# Nanobody side chains at a mixed polar and nonpolar site on Prp

This site on the ribosomal processing cysteine protease Prp from Spirochaetaceae sets nonpolar side chains among aspartates and arginines, across helix, strand and loop. A binder has to cover the greasy surface while compensating any charged or backbone groups that it cuts off from water. Every structure and binding verdict here comes from prediction, not measurement.

Target sequence: MIRIVLTFRDSGQLQTLTSRGHANRTTNLPSEACAAVSVLLRTAARLFSHTDGLSIVGKADKPGHLELDVKDVPTQHQEWFRGAVDMLMLGLRDLQEEYPDSIQIRTDVRKR

Starting nanobody (VHH): EVQLVESGGGLVQAGGSLRLSCVASGITFSGFYMAWYRQPPGNERDWVATIQPYYTLYADSVKGRFTVSRDNAKNTLYLQMNSLEPEDTATYYCWDINNKIWGQGTLVTVSS

In silico complex, binder last:
């Protein structure tokens, strides 16, 4: 089971992303789900980490683990960042629909 | 010029329901990033809910009671409010996140 938790500020801006678990079970959990989630999350993490002006803290080097903390998004990048997160959320939603027994997605809102 | 106009407010008894509307004028409504806020008498505006293309977020105080939806053909954002409580008394505003435009507000009064 791959568990993904996204937290958002009340403005709708992504604050944190965490992913845990492995989808690698021979009969019950297809390796395709694991590979698809991994590519999507690593690509998003790389995009955010390599964008000048974004203040991002994170780790992406353990199998089955990803953590991102978005500290600051400057005003001039806020629309772009929302668009990038929209693409991420669409991809995650589609994967959960295709692999409902392998992928769990939760969204929370934090006031801070 | 973009304008947002809220309507549907009024006086309602505790436990009742109201549906608020927010109509966009002067543009084709895309409605991608919209929010509802409310301002109780003598207090600051509080976030209520955010709707984005692939997810909707709610304040804990309204989860399960309020639902945001939109009708792009009518350029309209809705807030369905059920199980209303006196603490829900406020002026309700819609907010266009990207254009940074507030509506003028509609008053909801919940009597005990």
């Amino acid at each position: 089971m791959i568990r993904i938790v996204l937290t958002f500020r009340d403005s709708g801006q992504l604050q944190t992303l965490t992913s845990r678990g492995h989808a690698n079970r021979t009969t019950n959990l297809p390796s395709e789900a694991c590979a698809a989630v991994s590519v999507l999350l690593r690509t998003a993490a790389r995009l955010f980490s390599h964008t000048d002006g974004l203040s991002i803290v994170g780790k992406a080097d353990k199998p089955g683990h990803l953590e991102l903390d978005v500290k600051d998004v400057p005003t001039q990048h806020q629309e772009w960042f929302r668009g990038a997160v929209d693409m991420l959320m669409l991809g995650l939603r589609d994967l959960q629909e295709e692999y409902p027994d392998s992928i769990q997605i939760r969204t929370d809102v934090r006031k801070r | 010029e973009v304008q947002l106009v809220e309507s549907g407010g009024g006086l309602v008894q505790a436990g009742g329901s109201l549906r608020l509307s927010c109509v966009a004028s002067g543009i084709t409504f895309s409605g991608f990033y919209m929010a509802w806020y409310r301002q109780p008498p003598g207090n600051e505006r509080d976030w209520v809910a955010t709707i984005q293309p692939y997810y909707t977020l709610y304040a804990d105080s309204v989860k399960g009671r309020f639902t945001v939806s939109r009708d792009n053909a009518k350029n309209t954002l809705y807030l369905q409010m059920n199980s209303l409580e006196p603490e829900d008394t406020a002026t309700y505003y819609c907010w266009d996140i990207n254009n940074k435009i507030w509506g003028q507000g509609t008053l909801v009064t919940v009597s005990s």

Numbering is sequential along each chain and follows no antibody scheme. A script makes each variant from the working design, the best so far, and changes carry forward only where stated.

## 1. Y54F

Binder Y54, in CDR2, lies against the target's helical D86 and L90, and Y54F removes its hydroxyl. The variant ranks about level with the starting design. No reliable pose emerges, but the tie suggests that the hydroxyl adds little.

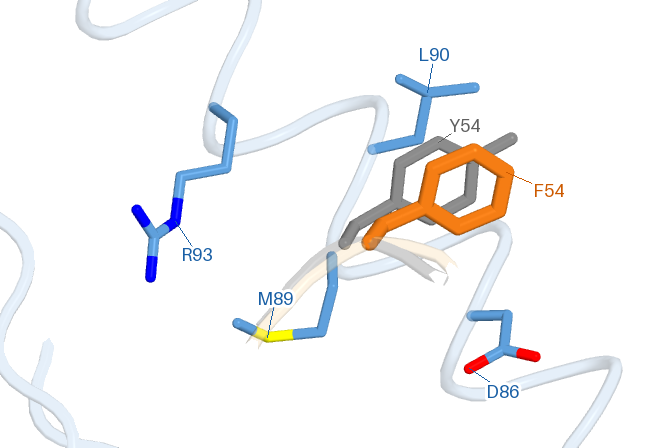
Y54F beside target D86, M89, L90 and R93, with the old side chain gray, the new one orange and target residues blue. Dashes in these pictures mark polar contacts in a single prediction; the text follows the consensus of the predictions, so the two can differ.

## 2. Y54W and N98H

Y54W enlarges the ring resting on target D86 and L90, while N98H replaces a CDR3 amide that touches target E79. The calculation disfavors the pair. Neither new ring is placed with confidence, so although crowding is possible, neither change can be singled out.

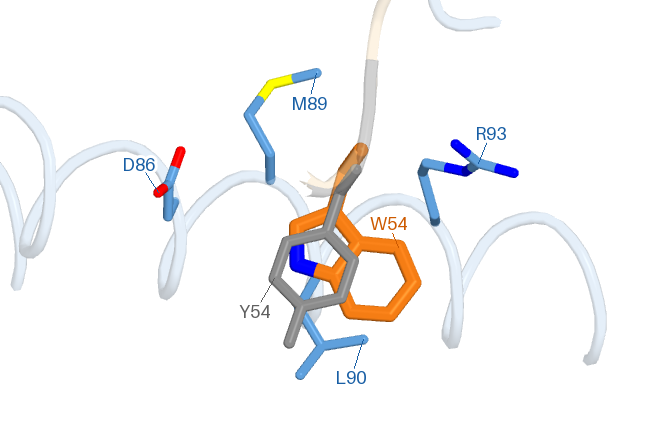
Y54W with target D86, M89, L90 and R93.

## 3. Y33K

In CDR1, binder Y33 contacts target R82 and D86 and hydrogen-bonds to the latter. Y33K substitutes a flexible, positive side chain. Predicted affinity falls. The pose is uncertain, but lysine gives up the ring's flat packing surface and may be repelled by target R82 even if D86 attracts it.

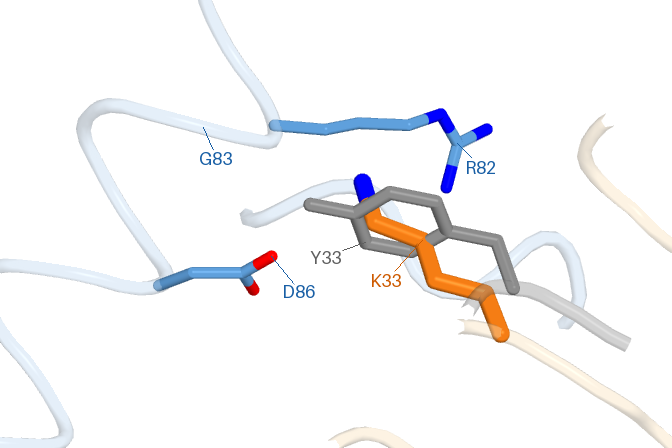
Y33K near target R82, G83 and D86.

## 4. P53Y and Y55W

Binder P53 touches target D86, and binder Y55 meets target F8 and M89. P53Y and Y55W enlarge both CDR2 residues. This variant scores below the working design and has no dependable pose. Extra bulk or the loss of proline's backbone restraint could be responsible, and the two changes cannot be separated.

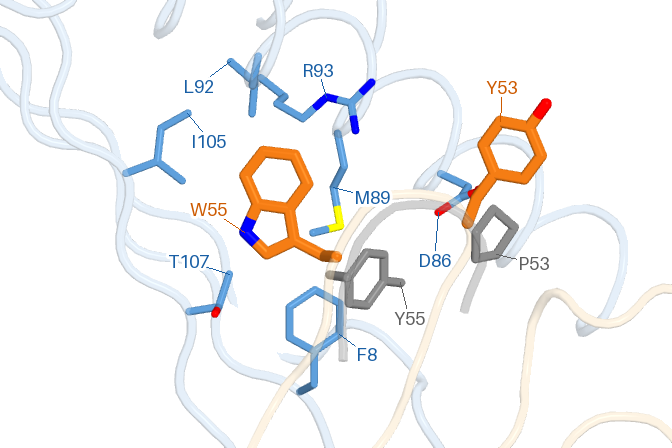
P53Y and Y55W among target F8, D86, M89, R93, I105 and T107.

## 5. Y55H

Y55H puts a smaller, polar ring in place of the tyrosine lying on target F8 and M89. The ranking hardly moves. Histidine reaches the same two residues, so it seems to preserve the packing without offering anything more.

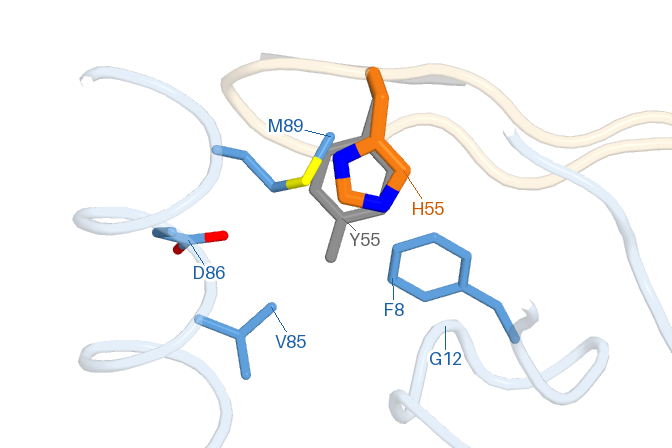
Y55H with target F8, G12, V85, D86 and M89.

## 6. Y54L

Y54L exchanges the aromatic ring against target D86 and L90 for a branched aliphatic group. The variant ranks worse. Its contacts cannot be assigned reliably, but since phenylalanine is tolerated, leucine may lack the reach or shape for this stretch of helix.

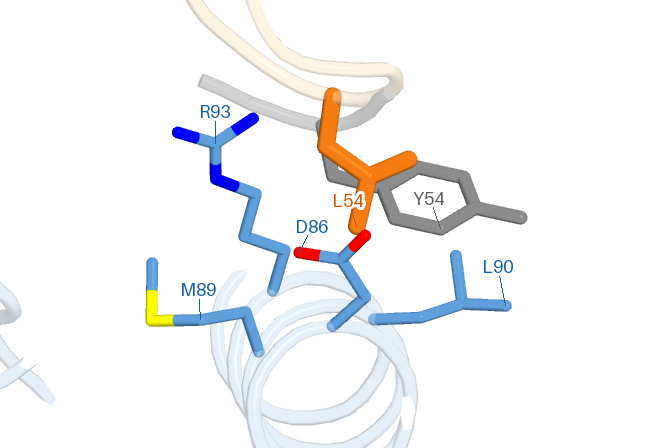
Y54L beside target D86, M89, L90 and R93.

## 7. T50L and I97M

Binder T50, in CDR2, hydrogen-bonds to the backbone of target D10, while I97 in CDR3 only grazes target S11 and R82. With T50L and I97M together, predicted affinity drops. No trustworthy pose results. Leucine's side chain cannot make threonine's hydrogen bond, a plausible cost, though the methionine may also contribute.

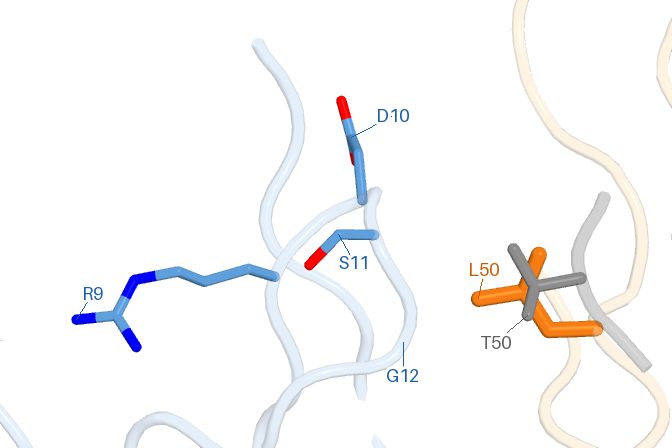
T50L next to target R9, D10, S11 and G12.

## 8. Y54Q

Y54Q offers a flexible amide where tyrosine meets target D86 and L90. The calculation has no clear preference between them. Glutamine's placement is unresolved, but the tie argues that a ring is not essential at this stage, and that reach may matter more than hydrophobicity.

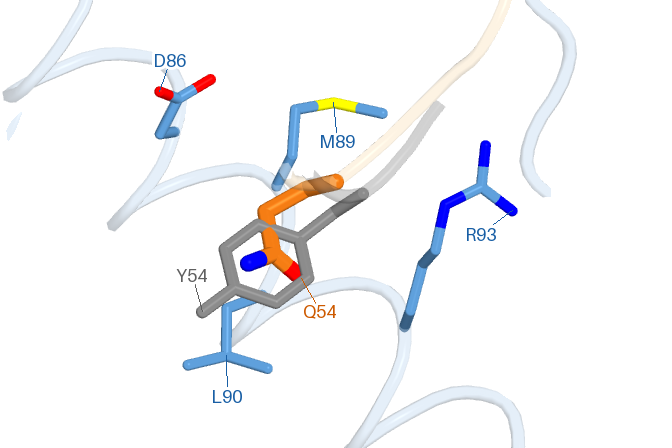
Y54Q with target D86, M89, L90 and R93.

## 9. Q52M and N98D

Binder Q52, in CDR2, rests on target G12 and hydrogen-bonds to its backbone, and binder N98 touches target E79. Q52M makes the first nonpolar, and N98D makes the second negative. The variant ranks far better, and both changes enter the working design.

M52 packs against target F8 and G12, and D98 forms a salt bridge with target R82. Elsewhere, binder Y37 gains a hydrogen bond to target D10, and binder I97 settles against target S11. Binder W47 loses its bond to the target D10 backbone, and binder Y33 loses its packing against target D86. Both nonpolar burial and charge pairing plausibly help, but their shares are unknown.

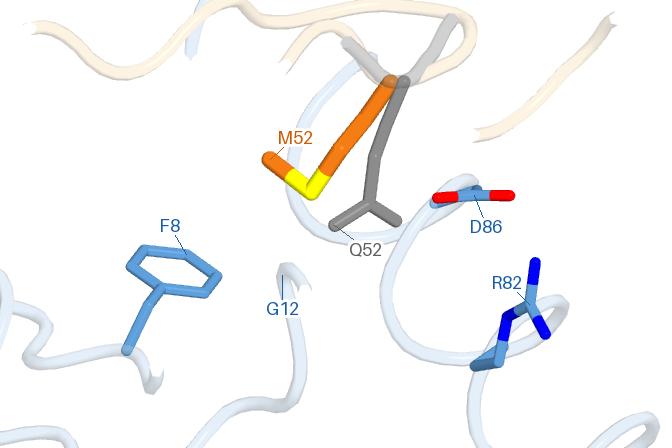
Q52M among target F8, G12, R82 and D86.

## 10. Y33F

Binder Y33 now leans on target R82 and still hydrogen-bonds to target D86. Y33F deletes only the hydroxyl. Predicted affinity falls sharply. There is no reliable pose to inspect, but such a large loss from one oxygen points to the bond with the target's carboxylate as an anchor.

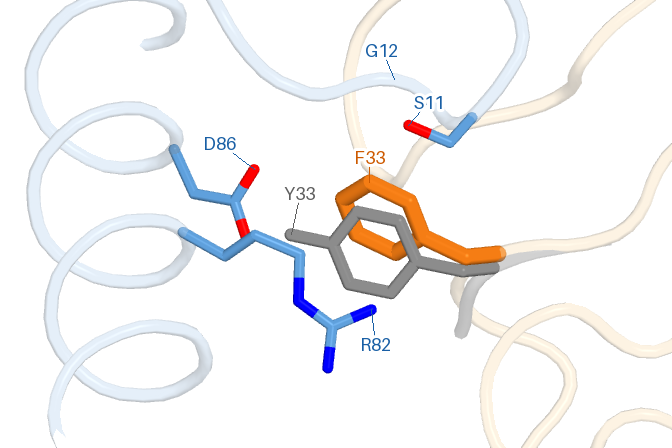
Y33F near target S11, G12, R82 and D86.

## 11. Y55F

In the working design, binder Y55 sits against target M89 and T107. Y55F keeps the ring and drops its polar tip. The calculation favors this change, and it is carried forward.

F55 retains both contacts and adds target R93 and I105. Binder Y33 also picks up target G12, while binder P53 leaves target D86. With no hydroxyl to strip of water, the ring probably fits this largely nonpolar patch more easily, consistent with the lack of gain from polar histidine.

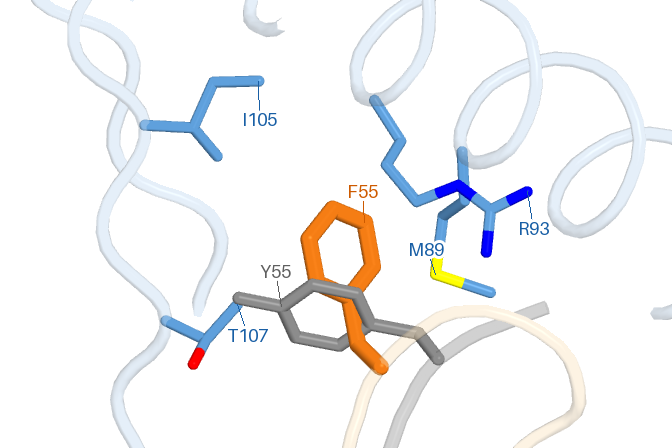
Y55F with target M89, R93, I105 and T107.

## 12. M52R

Binder M52 now touches target F8, G12 and M89, and M52R brings a positive charge to that spot. The variant scores below the working design.

Arginine keeps target F8, hydrogen-bonds to the G12 backbone and forms a salt bridge with D86. However, the pose shifts: binder Y33 loses target G12, binder T50 loses its bond to the target D10 backbone, and binder Y54 loses target R93. The new polar contacts apparently fail to repay the disruption around them.

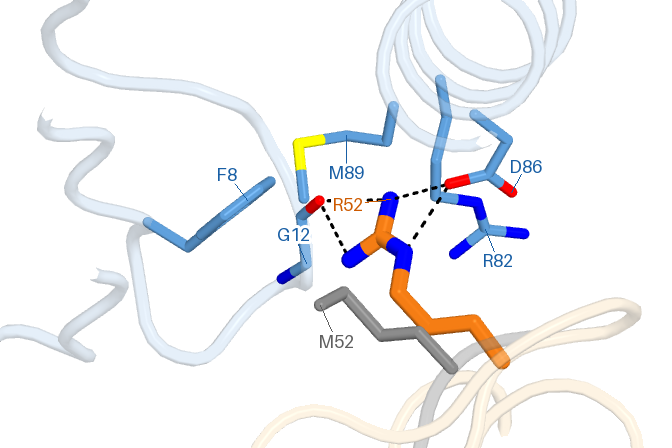
M52R among target F8, G12, R82, D86 and M89.

## 13. D98S

D98S replaces the binder carboxylate paired with target R82 by a small, neutral hydroxyl. It is disfavored by the calculation. Serine still hydrogen-bonds to target R82, while binder P53 regains target D86 and binder L57 loses target T107. A neutral hydrogen bond seems an incomplete substitute for the charge pair.

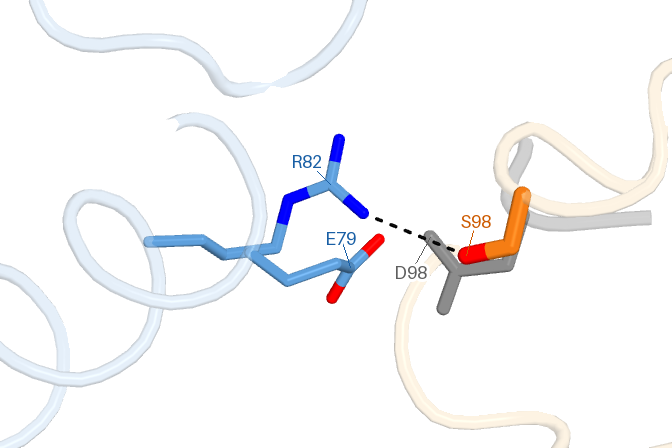
D98S beside target E79 and R82.

## 14. D98W

D98W trades the same salt-bridging partner of target R82 for a broad aromatic ring. The result ranks worse than the working design. Tryptophan lies against target E79 and R82, and binder P53 again touches target D86. Taken with serine, this suggests that complementary charge matters more here than covered surface.

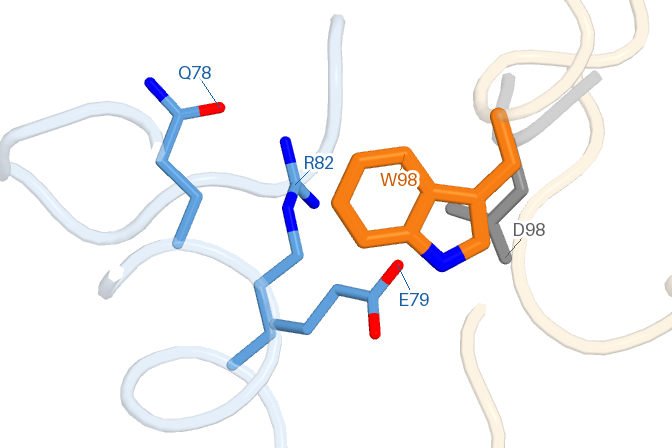
D98W beside target Q78, E79 and R82.

## 15. F32A

Binder F32, in CDR1, has no persistent contact with the target, and F32A trims it to a methyl group. Predicted affinity rises, so the change joins the working design. Alanine makes no lasting contact either, though binder P53 returns to target D86. The contacts do not explain the gain; an indirect effect on loop shape is possible.

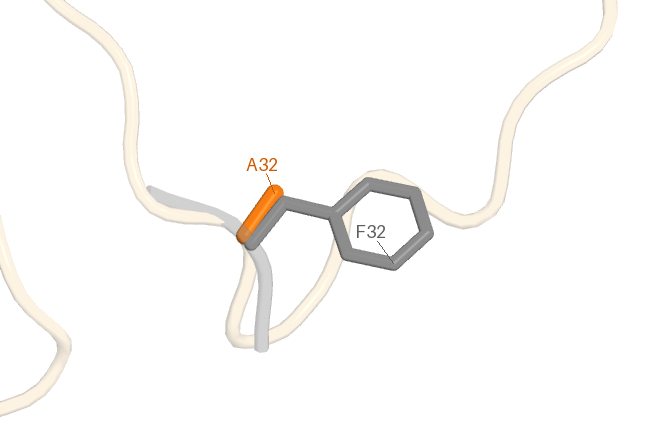
F32A, with no target residue close enough to be drawn.

## 16. Y54L

Binder Y54 now spans target D86, M89, L90 and R93, and Y54L puts leucine into this altered setting. The variant scores below the working design.

Leucine touches only target D86. Binder Y33 loses both its packing and its hydrogen bond with that aspartate, and binder M52 loses target F8, although binder Y37 gains a hydrogen bond to target D10. The shorter, branched side chain appears to cover less helix and unsettle its neighbors, in keeping with variant 6.

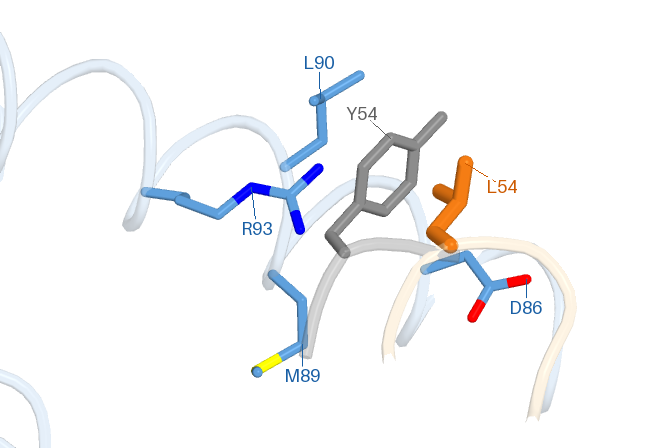
Y54L with target D86, M89, L90 and R93.

## The resulting design

The best design overall carries F32A, Q52M, Y55F and N98D. It ranks far better than the start, and its predicted interface is moderately confident.

Final sequence: EVQLVESGGGLVQAGGSLRLSCVASGITFSGAYMAWYRQPPGNERDWVATIMPYFTLYADSVKGRFTVSRDNAKNTLYLQMNSLEPEDTATYYCWDIDNKIWGQGTLVTVSS

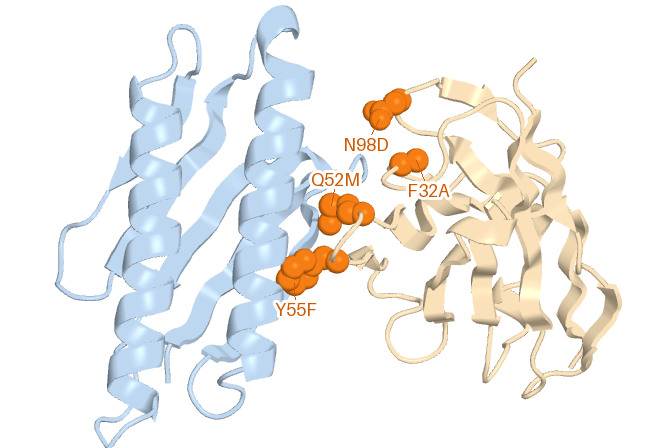
The whole final complex, with the target pale blue, the binder pale orange and side chains that differ from the start as orange spheres.

## What this target wants from a binder

The predictions favor nonpolar CDR2 packing supported by two polar anchors: tyrosine at binder position 33, hydrogen-bonded to target D86, and aspartate at 98, paired with target R82. Within CDR2, they favor methionine at 52 against target F8, G12 and M89, and phenylalanine at 55 against target M89, R93, I105 and T107.

Binder position 54 appears to need reach along the helix, which tyrosine supplies; phenylalanine and glutamine tie with it in the starting design. Binder T50 holds the target D10 backbone, though its contribution is never isolated, and binder W47 and L57 add packing that remains untested. Alanine is preferred to phenylalanine at binder position 32, for unclear reasons.

On the binder, the calculation disfavors losing the tyrosine hydroxyl at 33 or the charge at 98, and placing arginine at 52 or leucine at 54. The paired changes toward bulkier residues in variants 2, 4 and 7 also rank worse. Even a new salt bridge can come with lower predicted affinity when neighboring contacts are displaced.